The target is a dirigent protein from Lamiales.

Target sequence: MLDNLVTSGPEMGSGEVGRIQGLIGQASMHEMALVMLVNVVFTHGVYKGSTLSIVGRNPLNDEVREVPVVGGTGFFRMARGYALTTTYSVNEAHTHGVIVYDVEVWHLDGQFALVSPQ

Starting minibinder sequence: LTIEELYEALKEVGEVEEDEDEEVVKATLDPKKKYKSPILRDPVETFGPQTPTITRKKDGSLSVRIRGMKIYVQLNKNSPYLKALIKALNN

All structures and binding effects described here are computed predictions, and experiments might show something different.

## Variant 1: Val64

Changing binder valine 64 to methionine, in strand 4, is predicted to be a wash. Valine lies against target His107 and pairs with it through the backbone. Methionine keeps both interactions, and its longer, flexible side chain also reaches target Phe75. The added hydrophobic contact brings no evident advantage, so the starting design remains the best so far.

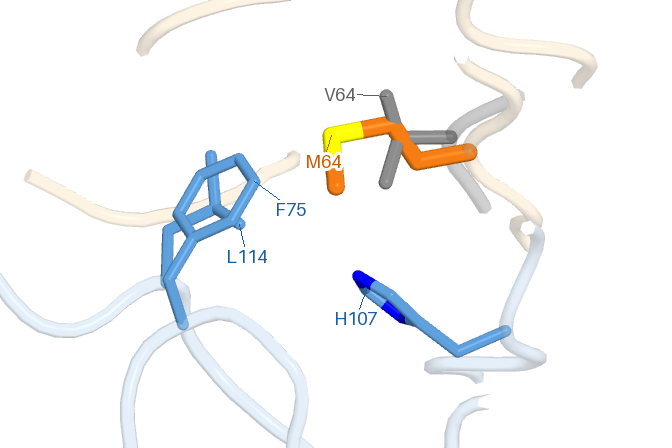
Binder valine 64 to methionine, with the old side chain in gray, the new one in orange, and target Phe75, His107 and Leu114 in blue. Here and below, any dashes link polar atoms that lie close in one sampled model; the text follows the consensus of the predictions, so the two can differ.

## Variant 2: Leu1 and Thr2

This variant takes leucine 1 to phenylalanine and threonine 2 to tyrosine in the binder's opening loop; predicted binding is preserved. Leucine rests on target Val46 and Phe75, whereas phenylalanine finds no lasting partner. Position 2 has no consistent contact with either side chain. The leucine contacts therefore appear dispensable, and neither replacement is kept.

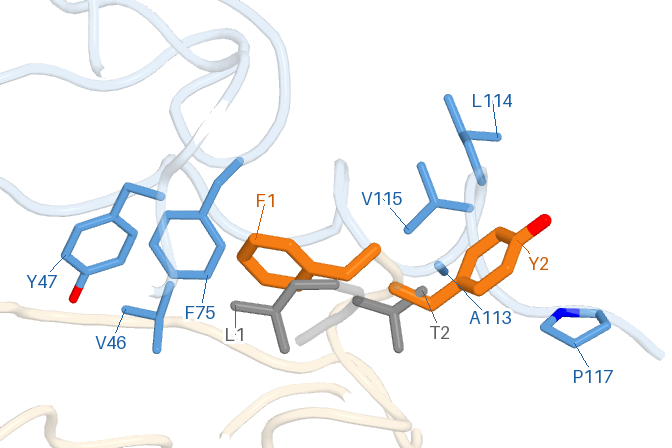
Binder leucine 1 to phenylalanine and threonine 2 to tyrosine, with target Val46, Tyr47 and Phe75.

## Variant 3: Val64 and Leu85

If the binder changes valine 64 to methionine and leucine 85 to isoleucine, its complex with the target is expected to form as readily as before. Methionine in strand 4 again adds target Phe75 to its His107 contact. In helix 3, position 85 leaves target Thr87 for the more hydrophobic Leu60 and Ile99. Nearby, binder Tyr81 exchanges target Leu60 and Arg65 for Tyr101. Contacts seem to be redistributed without net benefit, and the pair is dropped.

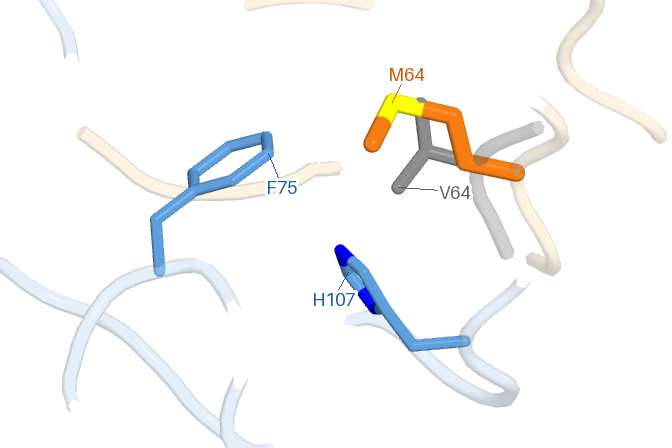
Binder valine 64 to methionine, with target Phe75 and His107.

## Variant 4: Glu45 and Tyr81

Judged against the best design so far, a binder taking glutamate 45 to arginine and tyrosine 81 to phenylalanine has a modelled hold that is neither firmer nor looser. In helix 2, glutamate only grazes target Gly45, while arginine hydrogen bonds to target Ser8. In helix 3, removing the tyrosine hydroxyl eliminates hydrogen bonds to target Asn58 and Arg65, but the ring stays among target Leu2, Leu60 and Ile99. A gain could be masking a loss, and neither replacement is retained.

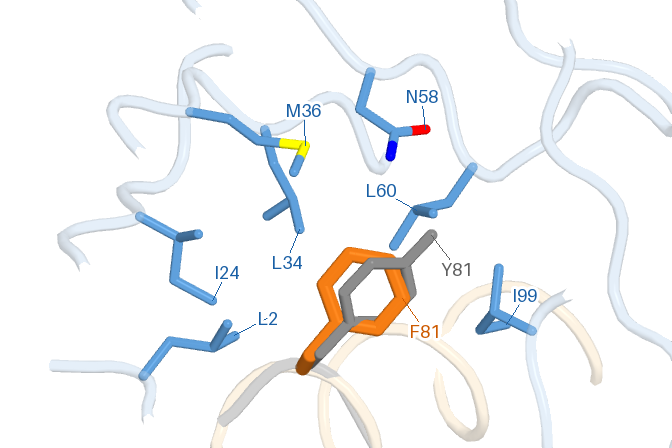
Binder tyrosine 81 to phenylalanine, with target Leu2, Ile24, Leu34, Asn58, Leu60 and Ile99.

## Variant 5: Met69 and Ala88

Changing binder methionine 69 to leucine and alanine 88 to glutamine is predicted to make little difference. In strand 4, leucine reproduces methionine's contacts with target Tyr47 and Val103, as is plausible for a hydrophobic side chain of similar size. In helix 3, glutamine meets target Met32 and Leu60 just as alanine does, and its amide gains no hydrogen bond to the target. The starting design stands.

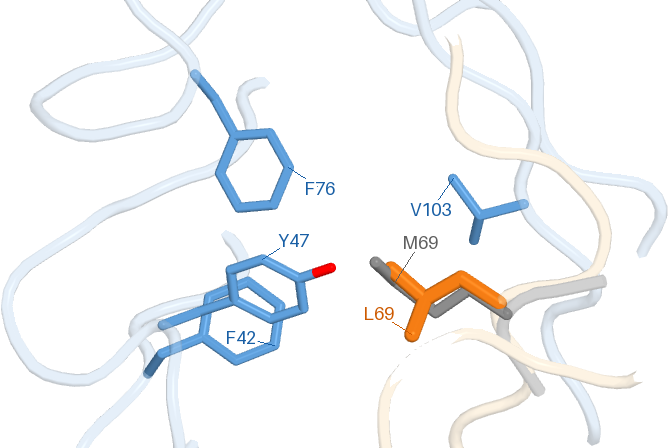
Binder methionine 69 to leucine, with target Phe42, Tyr47, Phe76 and Val103.

## Variant 6: Pro52 and Asn76

This variant takes binder proline 52 to isoleucine and asparagine 76 to aspartate; predicted binding is enhanced. Position 52, in strand 3, has no persistent target contact before or after. Position 76, in the loop following strand 4, only brushes target Asn4, Thr95 and His96 in either form.

Elsewhere, binder Ile3 gains contact with target Phe75 and binder Gly68 pairs with the backbone of target Val103, while binder Leu85 leaves target Thr87. The effect may be indirect, through the binder's conformation, and cannot be assigned to either replacement alone. Both are carried forward.

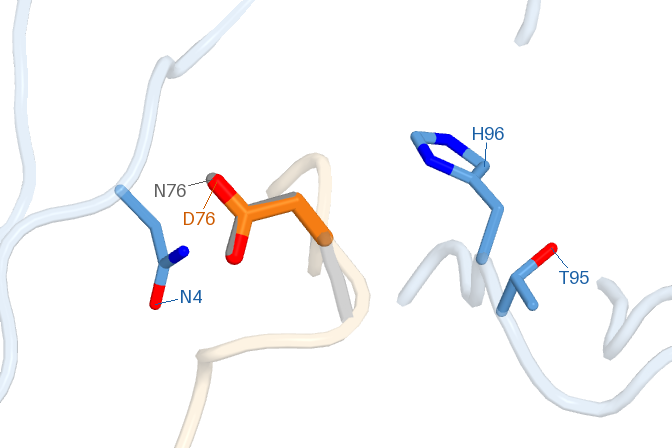
Binder asparagine 76 to aspartate, with target Asn4, Thr95 and His96.

## Variant 7: Tyr72

With binder tyrosine 72 changed to valine in strand 4, the complex is expected to form as readily as that of variant 6. Tyrosine spreads across target Ser8, Gly9, Pro10, Val98 and Val100. The smaller valine retains only Gly9 and Val100, along with backbone pairing to target Thr7. Binder Phe47 shifts toward target residues 8 to 10, which may compensate for the missing ring. Tyrosine is kept.

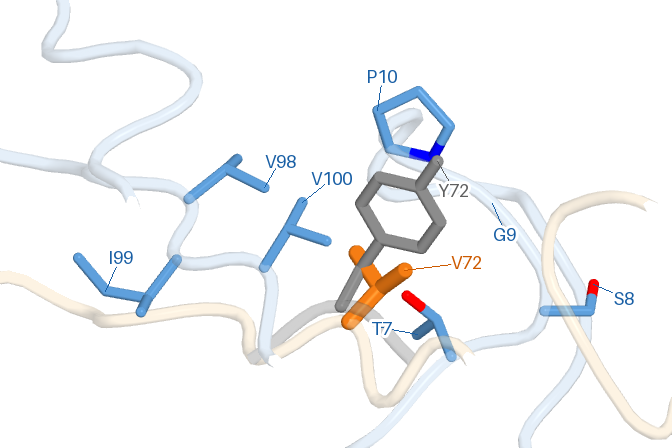
Binder tyrosine 72 to valine, with target Thr7 through Pro10, Val98 and Val100.

## Variant 8: Leu82

Against the best design so far, changing binder leucine 82 to glutamine leaves the computed hold about the same. This helix 3 leucine sits against target Thr95 and His96. Glutamine keeps the His96 contact and hydrogen bonds to the backbone of target His94 and Gly97. Accessible backbone groups seem to let this site accept a polar side chain, but the replacement is not adopted.

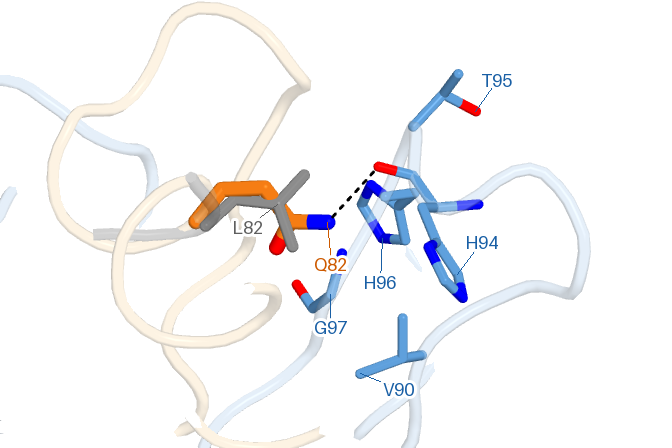
Binder leucine 82 to glutamine, with target Val90 and His94 through Gly97.

## Variant 9: Phe47 and Gln74

Changing binder phenylalanine 47 to lysine and glutamine 74 to histidine is predicted to be a setback. In helix 2, phenylalanine occupies a hydrophobic patch formed by target Val17, Phe42 and Tyr47, which the charged lysine abandons for target Ser8 and Ser14. In strand 4, histidine preserves glutamine's hydrogen bonds to target Thr7 and His96 but loses the one to the Pro10 backbone. Pairing between binder Gly68 and target Val103 also disappears. Either replacement could be responsible, and both are discarded.

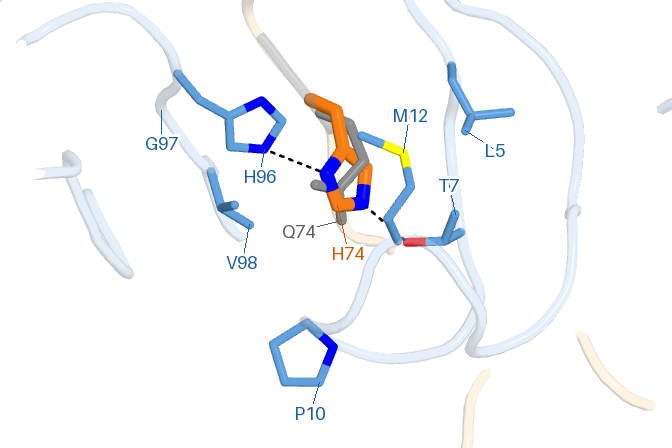
Binder glutamine 74 to histidine, with target Leu5, Thr7, Pro10, Met12 and His96.

## Variant 10: Asp42

This variant takes binder aspartate 42 to valine in helix 2; computed binding improves. Aspartate lies against target Gly45 and Val46 and hydrogen bonds to the Val46 backbone. Valine touches the same residues without that bond, and no other contacts change. A nonpolar side chain probably suits this loop better, because partly burying a carboxylate can cost more in lost hydration than a hydrogen bond returns. Val42 joins Ile52 and Asp76 in the best design so far.

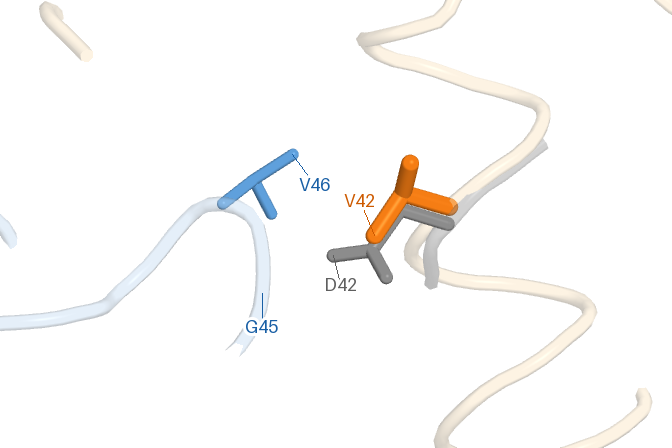
Binder aspartate 42 to valine, with target Gly45 and Val46.

## Variant 11: Gly68

If the binder changes glycine 68 to tyrosine in strand 4, the complex is expected to form less readily. Both residues pair with the backbone of target Val103, and the ring adds no contact. Salt bridges appear from binder Arg67 to target Glu104 and from binder Lys70 to target Asp102, so the contacts do not explain the decline. Glycine may permit a backbone shape that tyrosine strains, and it is retained.

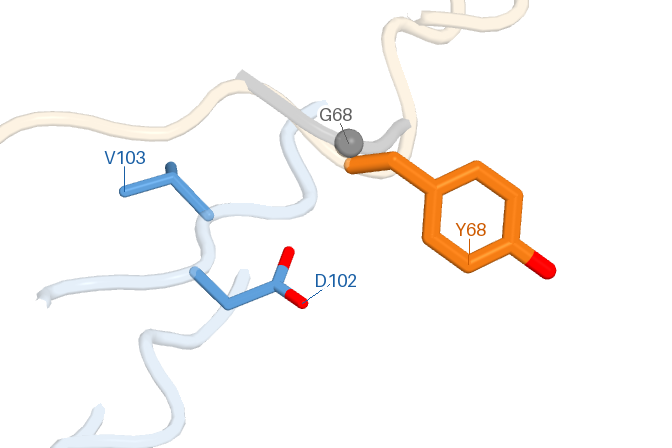
Binder glycine 68 to tyrosine, with target Asp102 and Val103.

## Variant 12: Leu62

Compared with the best design so far, a binder taking leucine 62 to asparagine has a predicted hold that is no firmer and no looser. Leucine, in strand 4, makes only glancing contact with target His107 and Asp109. Asparagine settles against Asp109 and pairs with its backbone. Extending the pairing into this target loop apparently adds little, and leucine stays.

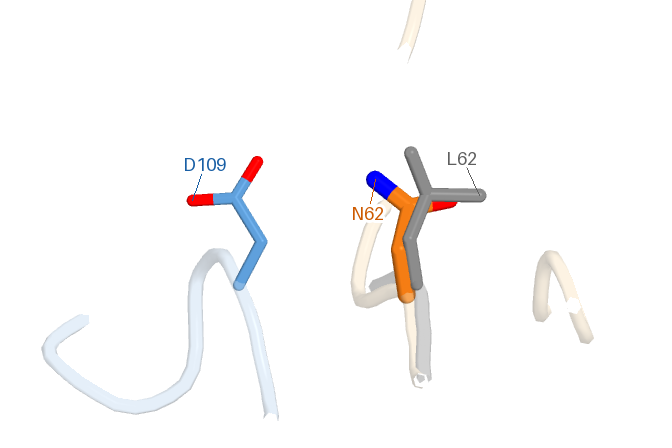
Binder leucine 62 to asparagine, with target Asp109.

## Variant 13: Val73 and Ile86

Changing binder valine 73 to threonine and isoleucine 86 to asparagine is computed to be a wash. In strand 4, threonine has valine's branched shape and keeps its contacts with target Ile20, Ile99 and Tyr101, though not Asn4. In helix 3, isoleucine touches target Val90 and His94, whereas asparagine gives up Val90 and hydrogen bonds to His94. Polar gains may offset lost packing, and neither replacement goes forward.

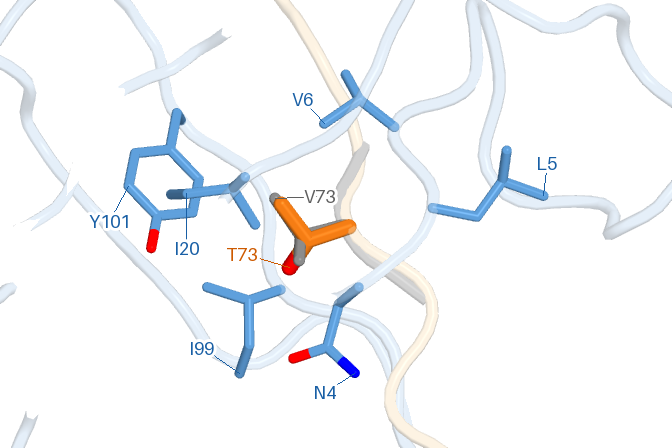
Binder valine 73 to threonine, with target Asn4, Ile20, Ile99 and Tyr101.

## Variant 14: Asp76

This variant takes binder aspartate 76 to glutamate; modelled binding is maintained. The loop side chain grows longer with the same charge, yet still only skims target Asn4, Thr95 and His96. Binder Tyr81 trades target Leu60 for Met36 and a hydrogen bond to Tyr101. The length of the acidic side chain seems unimportant here, and aspartate remains.

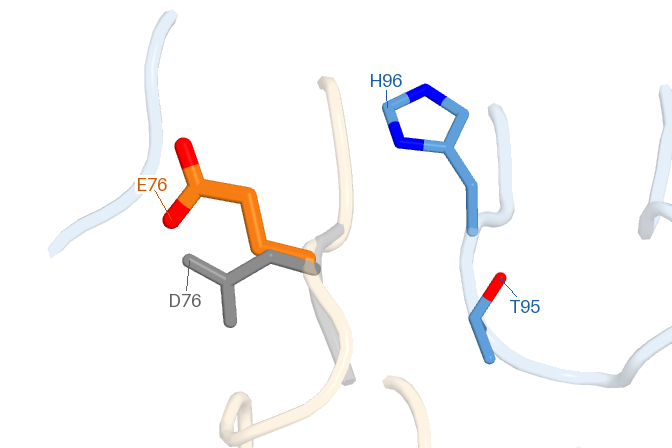
Binder aspartate 76 to glutamate, with target Thr95 and His96.

## Variant 15: Tyr72

With binder tyrosine 72 changed to methionine in strand 4, the complex is predicted to form less readily. Methionine keeps most of tyrosine's partners and adds target Tyr88, but loses target Ser8 and a hydrogen bond to Thr7. Valine lost those too without penalty, though in an earlier design, so they are an incomplete explanation. Binder Leu1, Pro43 and Thr46 also separate from target Tyr47, Val46 and Val17, respectively, which may contribute. The replacement is rejected.

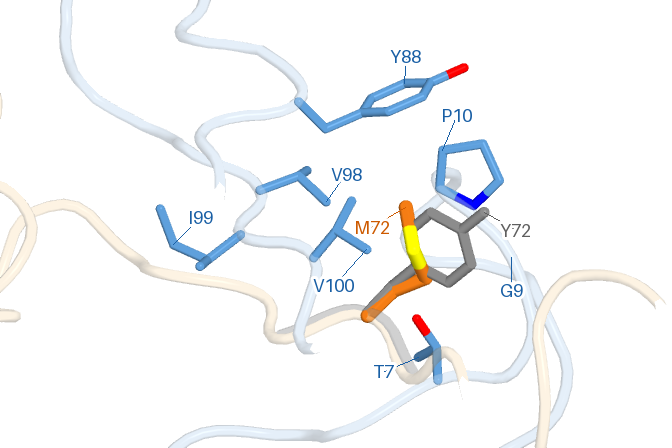
Binder tyrosine 72 to methionine, with target Thr7, Gly9, Pro10, Tyr88, Val98 and Val100.

## Variant 16: Ala88

Relative to the best design so far, changing binder alanine 88 to arginine neither tightens nor loosens the modelled hold. Alanine, late in helix 3, touches target Met32 and Leu60. Arginine leaves Met32, lies along target Leu60 and Asn61, and hydrogen bonds to their backbone. Those bonds may merely repay the cost of ordering a long, well-hydrated side chain. Alanine is kept.

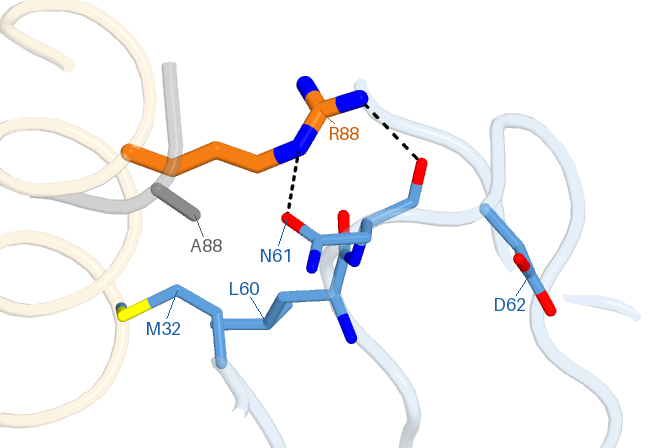
Binder alanine 88 to arginine, with target Met32, Leu60, Asn61 and Asp62.

## Variant 17: Ala84

Changing binder alanine 84 to arginine in helix 3 is predicted to be neutral. Both side chains rest against target Leu34, and the new charge finds no partner on the target. The nonpolar stem of arginine probably stands in for alanine's methyl group. The replacement is not carried forward.

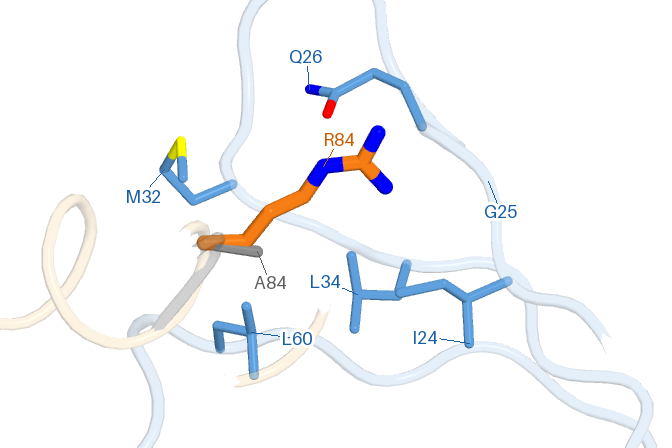
Binder alanine 84 to arginine, with target Ile24, Gln26, Met32, Leu34 and Leu60.

## Variant 18: Ala88

This variant takes binder alanine 88 to phenylalanine in helix 3; expected binding is preserved. The ring keeps alanine's contact with target Met32 and exchanges target Leu60 for Asn61, while binder Leu89 reaches target Val90. Together with the glutamine and arginine variants, this suggests a position with room for many side chains and little preference among them. Alanine again stays.

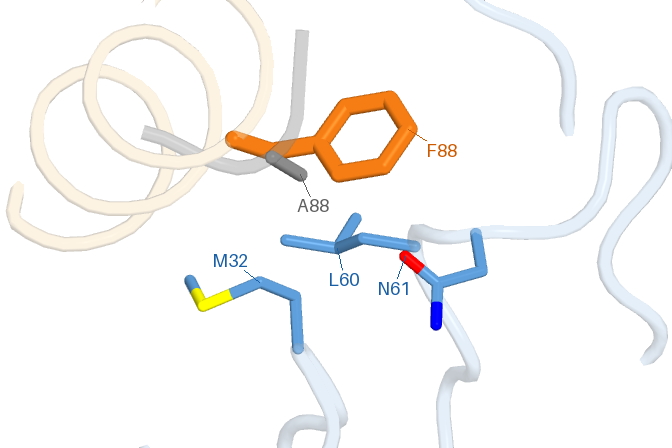
Binder alanine 88 to phenylalanine, with target Met32, Leu60 and Asn61.

## Variant 19: Ser79

If the binder changes serine 79 to threonine, in the loop before helix 3, the complex is expected to form about as readily. Serine has only marginal contact with target Asn4, whereas threonine hydrogen bonds to it. Target Ile24 passes from binder Pro80 to binder Tyr81, which loses target Leu2. These small shifts appear to balance, and serine is retained.

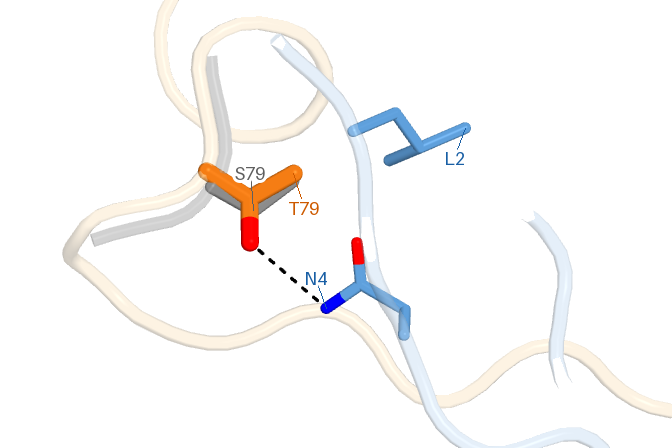
Binder serine 79 to threonine, with target Leu2 and Asn4.

## Final design

The best design overall is variant 10, which combines proline 52 to isoleucine, asparagine 76 to aspartate and aspartate 42 to valine. Its predicted binding is far better than that of the starting design, and its interface is modelled with confidence.

Final sequence: LTIEELYEALKEVGEVEEDEDEEVVKATLDPKKKYKSPILRVPVETFGPQTITITRKKDGSLSVRIRGMKIYVQLDKNSPYLKALIKALNN

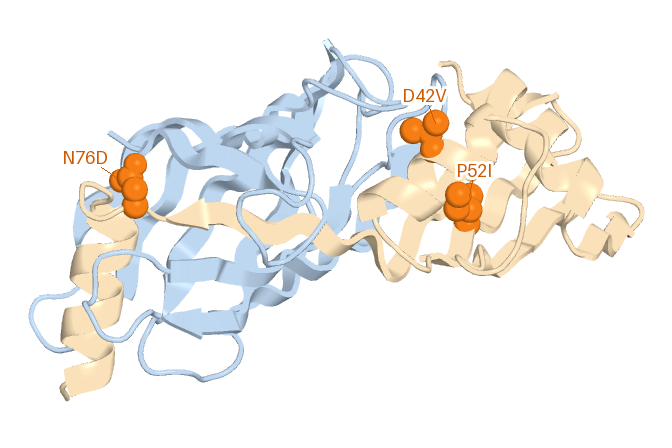
The final complex, with the target in pale blue, the binder in pale orange, and side chains that differ from the start as orange spheres.

## What the target favors

The predictions favor a binder whose strand 4 pairs along the target backbone from Gly97 to His107, and also with target Leu5 and Thr7. Along this strand, nonpolar binder Ile66, Met69, Ile71, Val73 and Leu75 supply packing, and similar side chains are tolerated at 69 and 73. Binder position 68 does better as glycine than as tyrosine. Position 72 accepts tyrosine or valine but fares worse with methionine, and Gln74 supplies polar contacts to target Thr7, Pro10 and His96.

In helix 2, the predictions favor nonpolar side chains. The clearest case is valine over aspartate at binder position 42, beside target Gly45 and Val46. Binder Phe47 covers target Val17, Phe42 and Tyr47, and lysine there combined with histidine at 74 is best avoided. Binder Ile52 and Asp76 are favored as a pair despite little direct contact.

In helix 3, binder Tyr81 places an aromatic ring among target Leu2, Leu60 and Ile99, while binder positions 82, 84 and 88 accept polar or larger side chains without predicted gain. Extra hydrogen bonds at the edge of the interface generally leave predicted binding unchanged, so a new contact alone is weak grounds for a replacement.